The target is an NTP transferase domain-containing protein from Hydrogenophaga, and the binder is a 66-residue minibinder.

Target sequence: MTTTALILAAGAGQRLGSIPKCLVRLGGRTLLQRLLESLQALPAVNTVLVVGGPHGAAILRHLNTLPRALWPLVVRNPQPGDDPSDSLHTGLRHLTAMPDRLLVLLADLPLLDASALQAALDAFDRRERGLHALVPTVNGQPGHPVVLDEIACATLRGRGHGGLRAWRRDQPDAVAAWPTDNPRHVRDLDTPDDLERLAQDTGLPVSLPSTEAPPPSGAVIG

Starting binder sequence: SKKLEKELEKVIKKIAKEKDAEKVNKYADEIDEIFEKYGVGPYFITIRKNDDGKYEAKVEIREEDQ

The two are predicted to dock like this:
């Protein structure tokens, strides 16, 4: 059984001042570092990070500060659009063999940890026969990670375009909606209010990335 | 083409000696420009960190089925 995590990190973060959201720090650690550590805690996951857009250098610089064991395979997206589907298809086209399980992850879900990821994989493994994907839902809201089997990966790659939402709309009989009470599956980071709420809910300082150094110790959003 | 391969080889050699992430990313941008110049695609640039802390870049040209 092969499991690949595909992390899409090409977003511009325009509502947060055009910052790399994955480099926002929660309790002193970037969201990207937290995600890579969560993925490393899972059994035998191959991690691919699709990087493009204005933030590529900052992301590589950050990865260089991390232990080698946390390094993903970095795949560049040479034509980074505003739509995460460009990065999704860059990752899919890079795969030479479709994995048994593909986790599709956005880097803007600050609370999505190893236990939540494992729960999604466990639910995927228990899906009904004939279903090729799992989408967590929280009060009917679709969330993350989306988990695809080999057939769904091949079908999505064969389309050559469009994101997971469009694919689900066109393939509703292939998707298991997995209801869960865990809000971590739908908590993203998109606006300044989201940063404040994250700090309040966790009790941890939240800071934005800088071009050269972490913010001073007194710079807490919240 | 042979010109494309020579231009790519020069940049890949620069990346292989590099530890500075900003320079690696800048060289990867040069690879994108080379491919745009020659109109060749599809291609992929992949990057990983090797044991001595330097970057390894790989450029793969994929031919589409006819």
């Amino acid at each position: 059984m092969t499991t690949t995590a595909l992390i899409l990190a090409a977003g511009a973060g325009q509502r947060l001042g055009s910052i790399p959201k994955c480099l926002v720090r929660l309790g002193g650690r970037t969201l990207l570092q937290r995600l890579l550590e969560s993925l490393q805690a899972l059994p035998a996951v191959n991690t691919v990070l699709v990087v493009g857009g204005p933030h590529g250098a900052a992301i590589l610089r950050h990865l260089n500060t991390l232990p080698r064991a946390l390094w993903p395979l970095v795949v560049r997206n040479p034509q980074p659009g505003d739509d995460p589907s460009d990065s999704l298809h860059t990752g899919l086209r890079h795969l030479t063999a479709m994995p048994d399980r593909l986790l599709v992850l956005l880097a803007d879900l600050p609370l999505l940890d190893a236990s939540a990821l494992q729960a999604a994989l466990d639910a995927f493994d228990r899906r009904e026969r004939g279903l090729h994907a799992l989408v967590p839902t929280v009060n009917g809201q679709p969330g993350h990670p989306v988990v695809l089997d080999e057939i769904a990966c091949a079908t999505l790659r064969g389309r050559g375009h469009g994101g997971l939402r469009a694919w689900r709309r066109d393939q509703p009989d292939a998707v298991a909606a997995w209801p869960t009470d865990n809000p971590r599956h739908v908590r993203d980071l998109d606006t300044p209010d989201d940063l404040e709420r994250l700090a309040q809910d966790t009790g941890l300082p939240v800071s934005l990335p800088s071009t050269e150094a972490p913010p001073p110790s007194g710079a807490v959003i919240g | 083409s042979k010109k494309l391969e020579k231009e790519l080889e020069k940049v890949i050699k620069k990346i292989a000696k590099e530890k500075d992430a900003e320079k690696v990313n800048k060289y990867a941008d040069e690879i994108d420009e080379i491919f745009e110049k020659y109109g060749v695609g599809p291609y992929f640039i992949t990057i990983r960190k090797n044991d001595d802390g330097k970057y390894e870049a790989k450029v793969e040209i994929r031919e589409e089925d006819q």

Structures and outcomes alike are computed: every verdict on binding below rests on a predicted interface score, not on a measurement.

### Variant 1: E22D/D32N

The first variant carried two changes on helix 2 of the binder. Glu22 formed a salt bridge with the target's Arg61, and Asp32 formed one with the target's Arg76. E22D kept the negative charge on a side chain one carbon shorter; D32N kept the size but removed the charge.

Together the changes were predicted to weaken binding, so the starting design remained the best design so far. The model did not place this variant with confidence, so its new contacts cannot be described. Loss of the charge facing Arg76 is a plausible contributor, but the two changes were made together and the result cannot be assigned to either one.

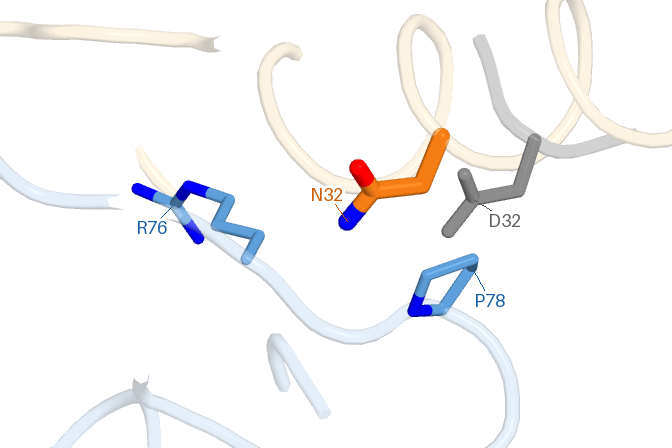
Close-up of D32N, with the old side chain in gray, the new one in orange and the target's Arg76 and Pro78 in blue. These views use one predicted model apiece and draw its polar contacts as dashes; the text goes by what most predictions agree on, which may be fewer bonds.

### Variant 2: F44L

Phe44 sat on the binder's first strand, where its aromatic ring packed against Arg93 and His94 of the target. F44L replaced the ring with a smaller, branched aliphatic side chain.

This variant scored below the best design so far and was not carried forward. No reliable placement was obtained for Leu44, so what it touched is unknown. One possible reason is that leucine, though still hydrophobic, offers less surface than phenylalanine to cover Arg93 and His94.

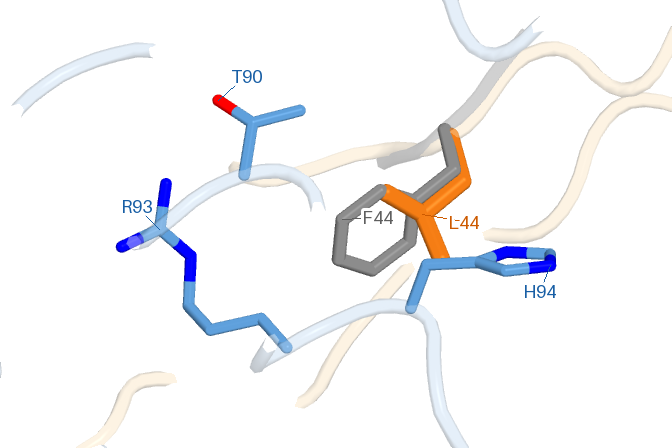
Close-up of F44L, laid onto the earlier design's pose, with the target's Thr90, Arg93 and His94.

### Variant 3: I45Q/R62Q

Ile45, next along the same strand, packed on the target's Arg76 and also paired with it through a hydrogen bond between the two backbones. Arg62, in a loop near the binder's C-terminal end, used its side chain to hydrogen-bond to the backbone of the target's Arg93 and His94. Both residues became glutamine: one change put a polar group in place of a greasy one, and the other removed a positive charge.

By the score, the double variant was inferior, and the starting design stayed in place. Its pose was too uncertain to show which contacts survived. Either change could have cost something, and this variant alone cannot separate them.

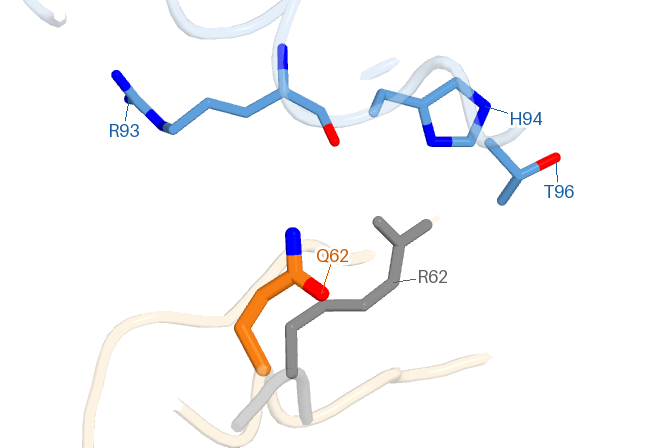
Close-up of R62Q, laid onto the earlier design's pose, with the target's Arg93, His94 and Thr96.

### Variant 4: Y43F

Tyr43, at the start of the first strand, made only marginal contact with the target's Pro78. Y43F removed the hydroxyl group and kept the aromatic ring.

Predicted binding was weaker, and the change was dropped. The interface of this variant was not modelled confidently. Since Tyr43 had so little contact to lose, the contacts do not explain the result.

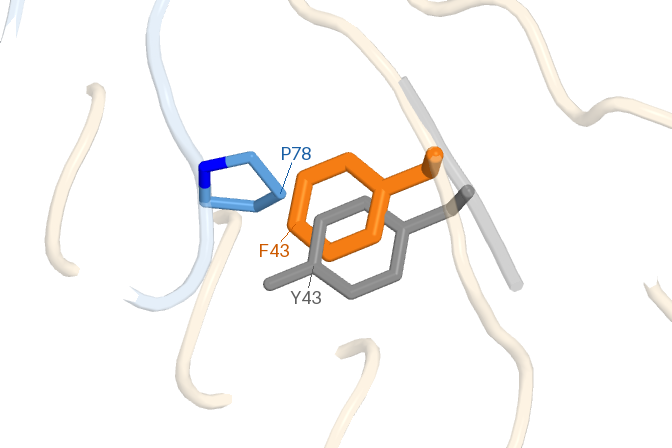
Close-up of Y43F, with the target's Pro78.

### Variant 5: R62H

This variant returned to Arg62 alone, whose side chain hydrogen-bonded to the backbone of the target's Arg93 and His94. R62H substituted a shorter, ring-shaped side chain that can still form hydrogen bonds.

The change was predicted to be damaging, and Arg62 was kept. His62 had no trustworthy modelled position. A likely reason is reach: histidine is shorter than arginine and may not have extended to the same backbone groups. Glutamine, tried here earlier alongside I45Q, is shorter too, so that result is compatible with this reading without proving it.

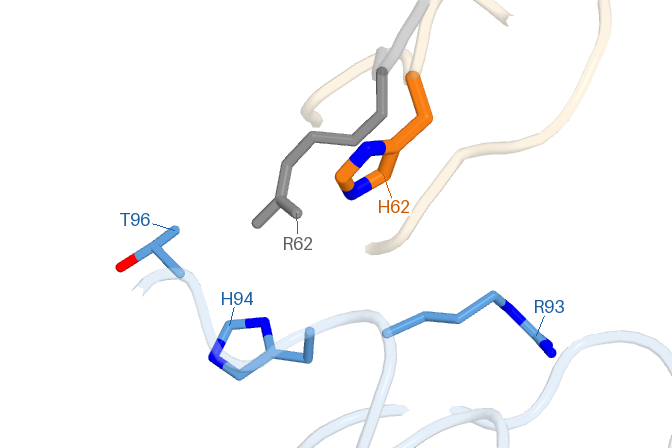
Close-up of R62H, laid onto the earlier design's pose, with the target's Arg93, His94 and Thr96.

### Variant 6: P42N

Pro42 lay in the loop leading into the first strand and had no lasting contact with the target. P42N replaced a rigid, ring-closed residue with a small polar one.

This variant scored above the best design so far and took its place. Asn42 had no lasting contact with the target either, so the gain cannot be read from the interface. An indirect effect through the loop is possible, since asparagine lacks proline's backbone constraint, but the contacts do not show one.

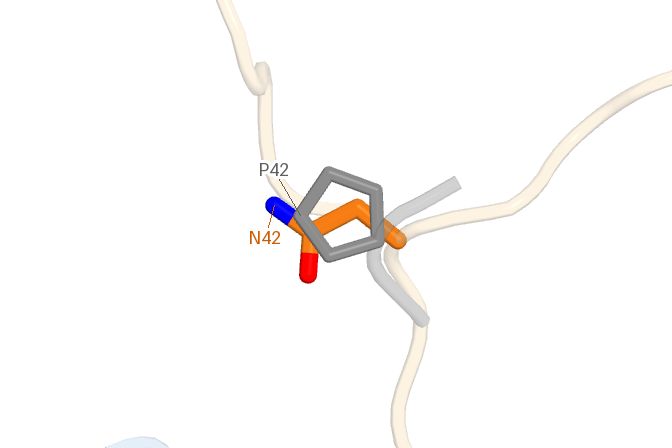
Close-up of P42N, where no target residue is close enough to be drawn.

### Variant 7: D32E/R48Q

Two changes were added to the P42N design. Asp32, on helix 2, formed its salt bridge with the target's Arg76; D32E kept the charge and lengthened the side chain. Arg48, on the first strand, packed on the target's Leu73; R48Q exchanged a long, charged side chain for a shorter, neutral one.

Predicted binding was much stronger, and both changes were carried forward. Glu32 kept the salt bridge with Arg76 and also packed on Pro78, while Gln48 still packed on Leu73. Elsewhere in the binder, Ile47 gained packing on the target's Leu60, and Arg62 on His94. Glutamate's extra length probably helped it cover Pro78, but the size of the gain belongs to the pair, as neither change was tested alone.

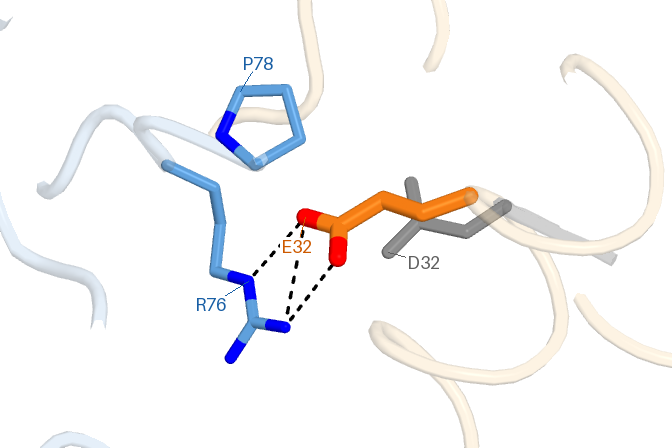
Close-up of D32E, with the target's Arg76 and Pro78.

### Variant 8: I45D

Ile45 came up again, this time by itself. It packed on the target's Arg76 and shared a backbone-to-backbone hydrogen bond with it. I45D put a short, negatively charged side chain at that position.

The variant fell far below the best design so far, and Ile45 was retained. The model was not sure where Asp45 sat. An acid near an arginine might sound attractive, yet the prediction was strongly unfavorable, perhaps because a small charged group cannot replace the hydrophobic surface of isoleucine.

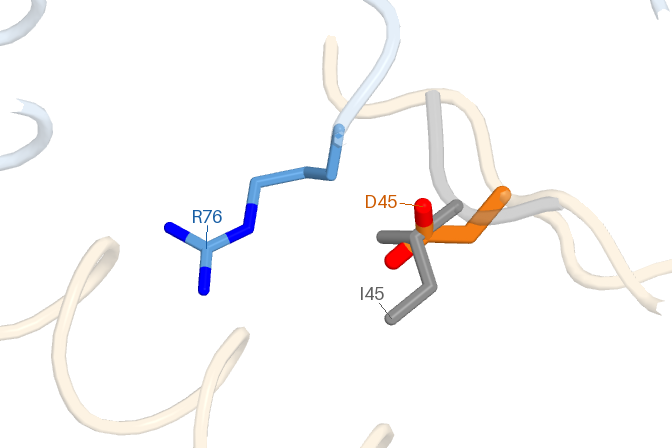
Close-up of I45D, laid onto the earlier design's pose, with the target's Arg76.

### Variant 9: D51R

Asp51, in the loop after the first strand, formed a salt bridge with the target's Arg68. D51R reversed the charge at this position.

The change was predicted to be severely damaging and was rejected. Arg51 retained only a hydrogen bond from its backbone to Arg68; the salt bridge was gone, and the binder's Ile47 no longer packed on the target's Leu60. The likely reason is charge: two arginines repel each other where an acid and an arginine had attracted.

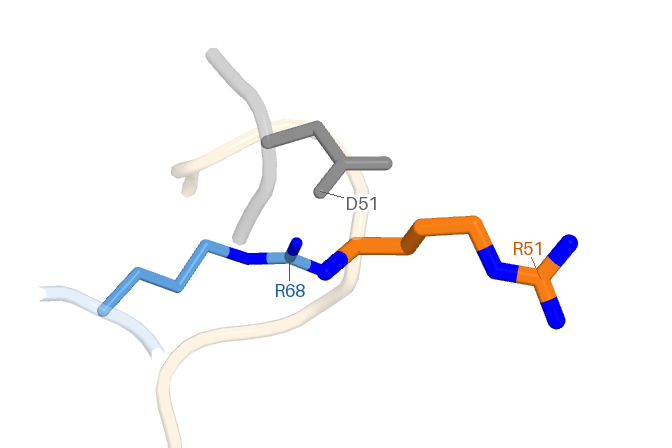
Close-up of D51R, with the target's Arg68.

### Variant 10: Q48F

Gln48, introduced in variant 7, packed on the target's Leu73. Q48F replaced it with a large aromatic side chain, which on paper could suit a hydrophobic neighbor.

By the score it was far inferior, and Gln48 stayed. Because Phe48 could not be positioned with confidence, the contacts offer no explanation. The result does show that a hydrophobic residue nearby is not enough to make a bulky aromatic side chain favorable.

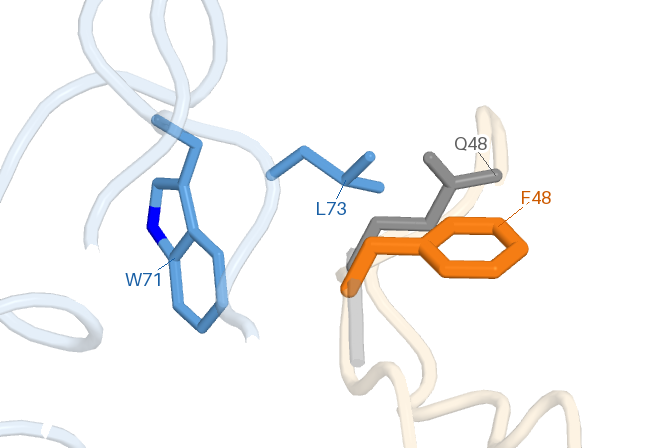
Close-up of Q48F, with the target's Trp71 and Leu73.

### Variant 11: N25W

Asn25, on helix 2, packed on Gly56 and Ala57 of the target and hydrogen-bonded to Arg76. N25W traded this small polar side chain for the largest aromatic one.

Predicted binding was stronger, and N25W joined the best design so far. Trp25 packed on Val51, Gly56, Ala57, Leu60 and Arg76, and its backbone hydrogen-bonded to Arg76. There were losses too: the binder's Ile45 no longer packed on Arg76, nor Arg62 on His94. The broad hydrophobic surface of tryptophan probably outweighed them.

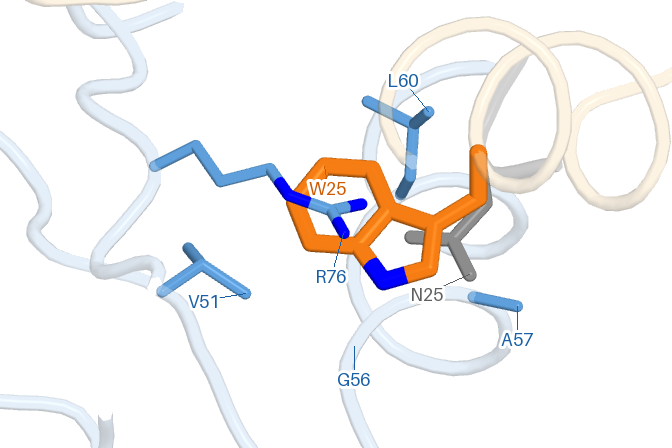
Close-up of N25W, with the target's Val51, Gly56, Ala57, Leu60 and Arg76.

### Variant 12: I47T

Ile47, in the middle of the first strand, packed on the target's Leu60 and formed a backbone-to-backbone hydrogen bond with Val74. I47T brought in a smaller side chain with a hydroxyl group.

The change was predicted to weaken binding, and Ile47 was kept. Thr47 preserved the backbone hydrogen bond but lost the packing on Leu60. The binder's Thr46 also lost its packing on Leu73, while Arg62 regained contact with His94. Threonine's smaller hydrophobic surface is the likely reason.

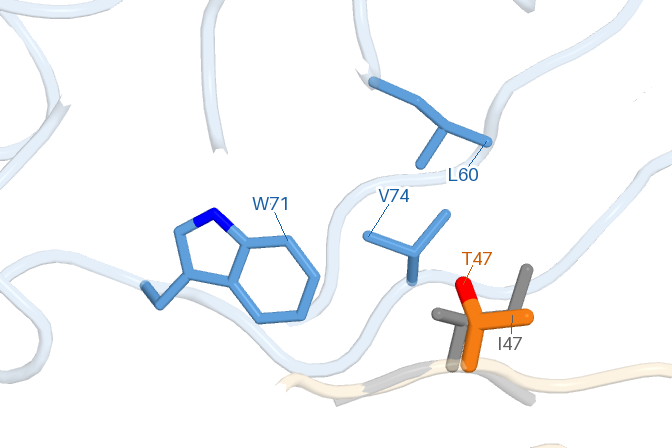
Close-up of I47T, with the target's Leu60, Trp71 and Val74.

### Variant 13: F44I

Phe44 still packed on Arg93 and His94 of the target. F44I removed the aromatic ring but left a branched hydrophobic side chain.

This change was predicted to be tolerated: the score was about level with that of the best design so far, which was left unchanged. Ile44 packed on the same two target residues. Around it, the binder's Asn42 gained a hydrogen bond to Arg93, Tyr43 packed on Pro78 and Ile45 on Arg76, whereas Thr46 lost packing on Val75 and His94, and Lys49 lost a backbone hydrogen bond to Arg68. These gains and losses may roughly have balanced.

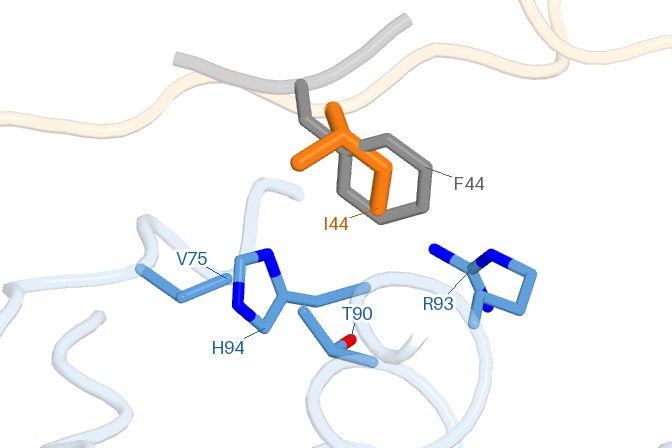
Close-up of F44I, with the target's Val75, Thr90, Arg93 and His94.

### Variant 14: F44K

At the same position, with Phe44 again packing on Arg93 and His94, F44K introduced a long, positively charged side chain.

Predicted binding was much weaker, and Phe44 was retained. Lys44 had no dependable modelled position. A probable reason is that a positive charge is poorly suited to a place beside the target's Arg93, which is also positive.

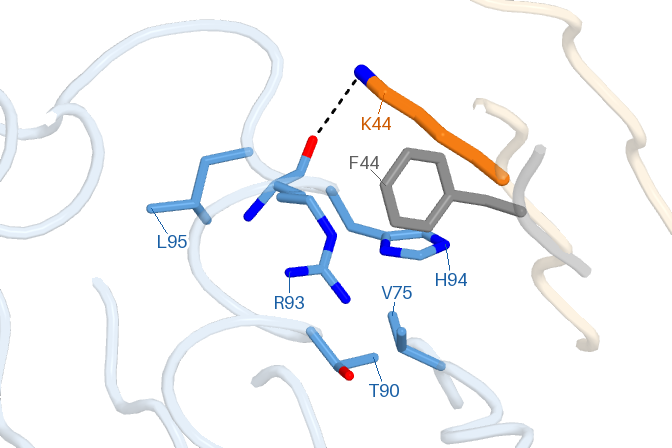
Close-up of F44K, with the target's Val75, Thr90, Arg93, His94 and Leu95.

### Variant 15: E32K

Glu32, introduced in variant 7, held a salt bridge with the target's Arg76 and packed on Pro78. E32K kept a long side chain but reversed its charge.

The variant scored below the best design so far, so Glu32 stayed. Lys32 made no salt bridge and had only slight contact with Pro78. Placing a positive charge near Arg76, where a negative one had been, is the likely cause.

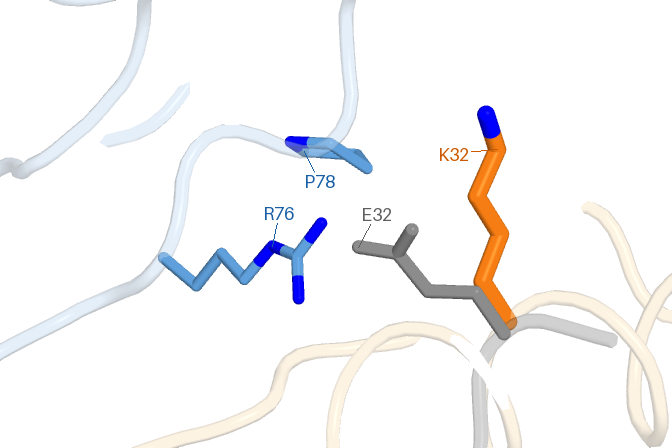
Close-up of E32K, with the target's Arg76 and Pro78.

### Variant 16: Y55F

Tyr55, on the binder's second strand, packed on Leu60 and Trp71 of the target. Y55F removed its hydroxyl group and left the ring.

The change was predicted to be advantageous and was adopted. Phe55 kept both contacts and also packed on the target's Asn64. A less polar ring may suit the surface of Leu60 and Trp71 better.

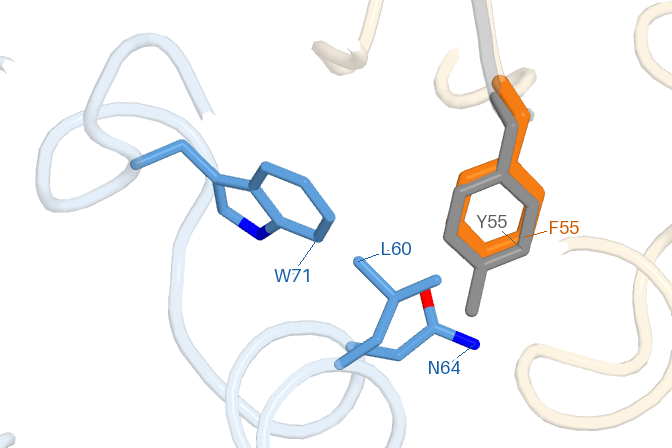
Close-up of Y55F, with the target's Leu60, Asn64 and Trp71.

### The final design

The overall best was this last variant, which combined P42N, D32E, R48Q, N25W and Y55F. Its score was far above that of the starting design.

Final binder sequence: SKKLEKELEKVIKKIAKEKDAEKVWKYADEIEEIFEKYGVGNYFITIQKNDDGKFEAKVEIREEDQ

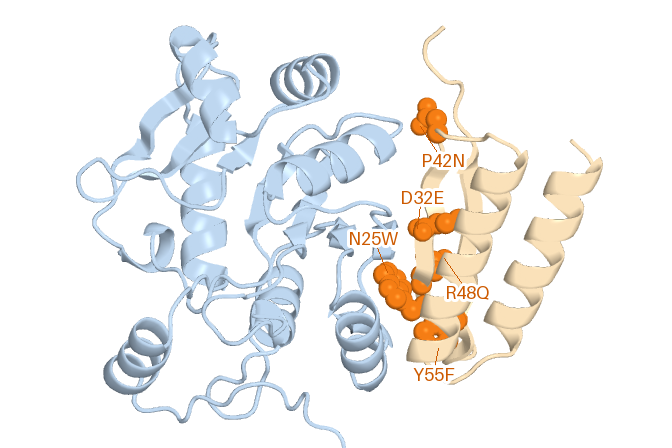
The whole final complex, with the target in pale blue, the binder in pale orange and the side chains that differ from the start as orange spheres.

### What this target wants from a binder

The predictions favor a helix and a strand that do different jobs. On helix 2, position 25 favored a large aromatic side chain, because tryptophan could spread over Val51, Gly56, Ala57 and Leu60 of the target. Position 32 favored a long acid facing Arg76: lysine was worse there, and asparagine fared poorly in a pair. Glu22 and Asp29 also formed salt bridges, with Arg61 and Arg76, but Glu22 was changed only in combination and Asp29 never was.

On the first strand, positions 45 and 47 favored isoleucine. Their backbones paired with Arg76 and Val74, but backbone pairing alone did not rescue I47T, and aspartate at 45 was strongly disfavored. Position 44 favored a hydrophobic side chain beside Arg93 and His94: phenylalanine and isoleucine were about equal, leucine was worse in the starting design, and lysine was much worse. At position 48, glutamine was favored over phenylalanine, while its advantage over arginine was never isolated from D32E.

Nearby, position 51 favored an acid for Arg68, position 55 a phenylalanine against Leu60 and Trp71, and position 62 an arginine that reached the backbone of Arg93 and His94. The plainest thing to avoid is positive charge facing the target's arginines, as at positions 32, 44 and 51. P42N and Y43F are a reminder that some predicted effects have no visible explanation in the contacts.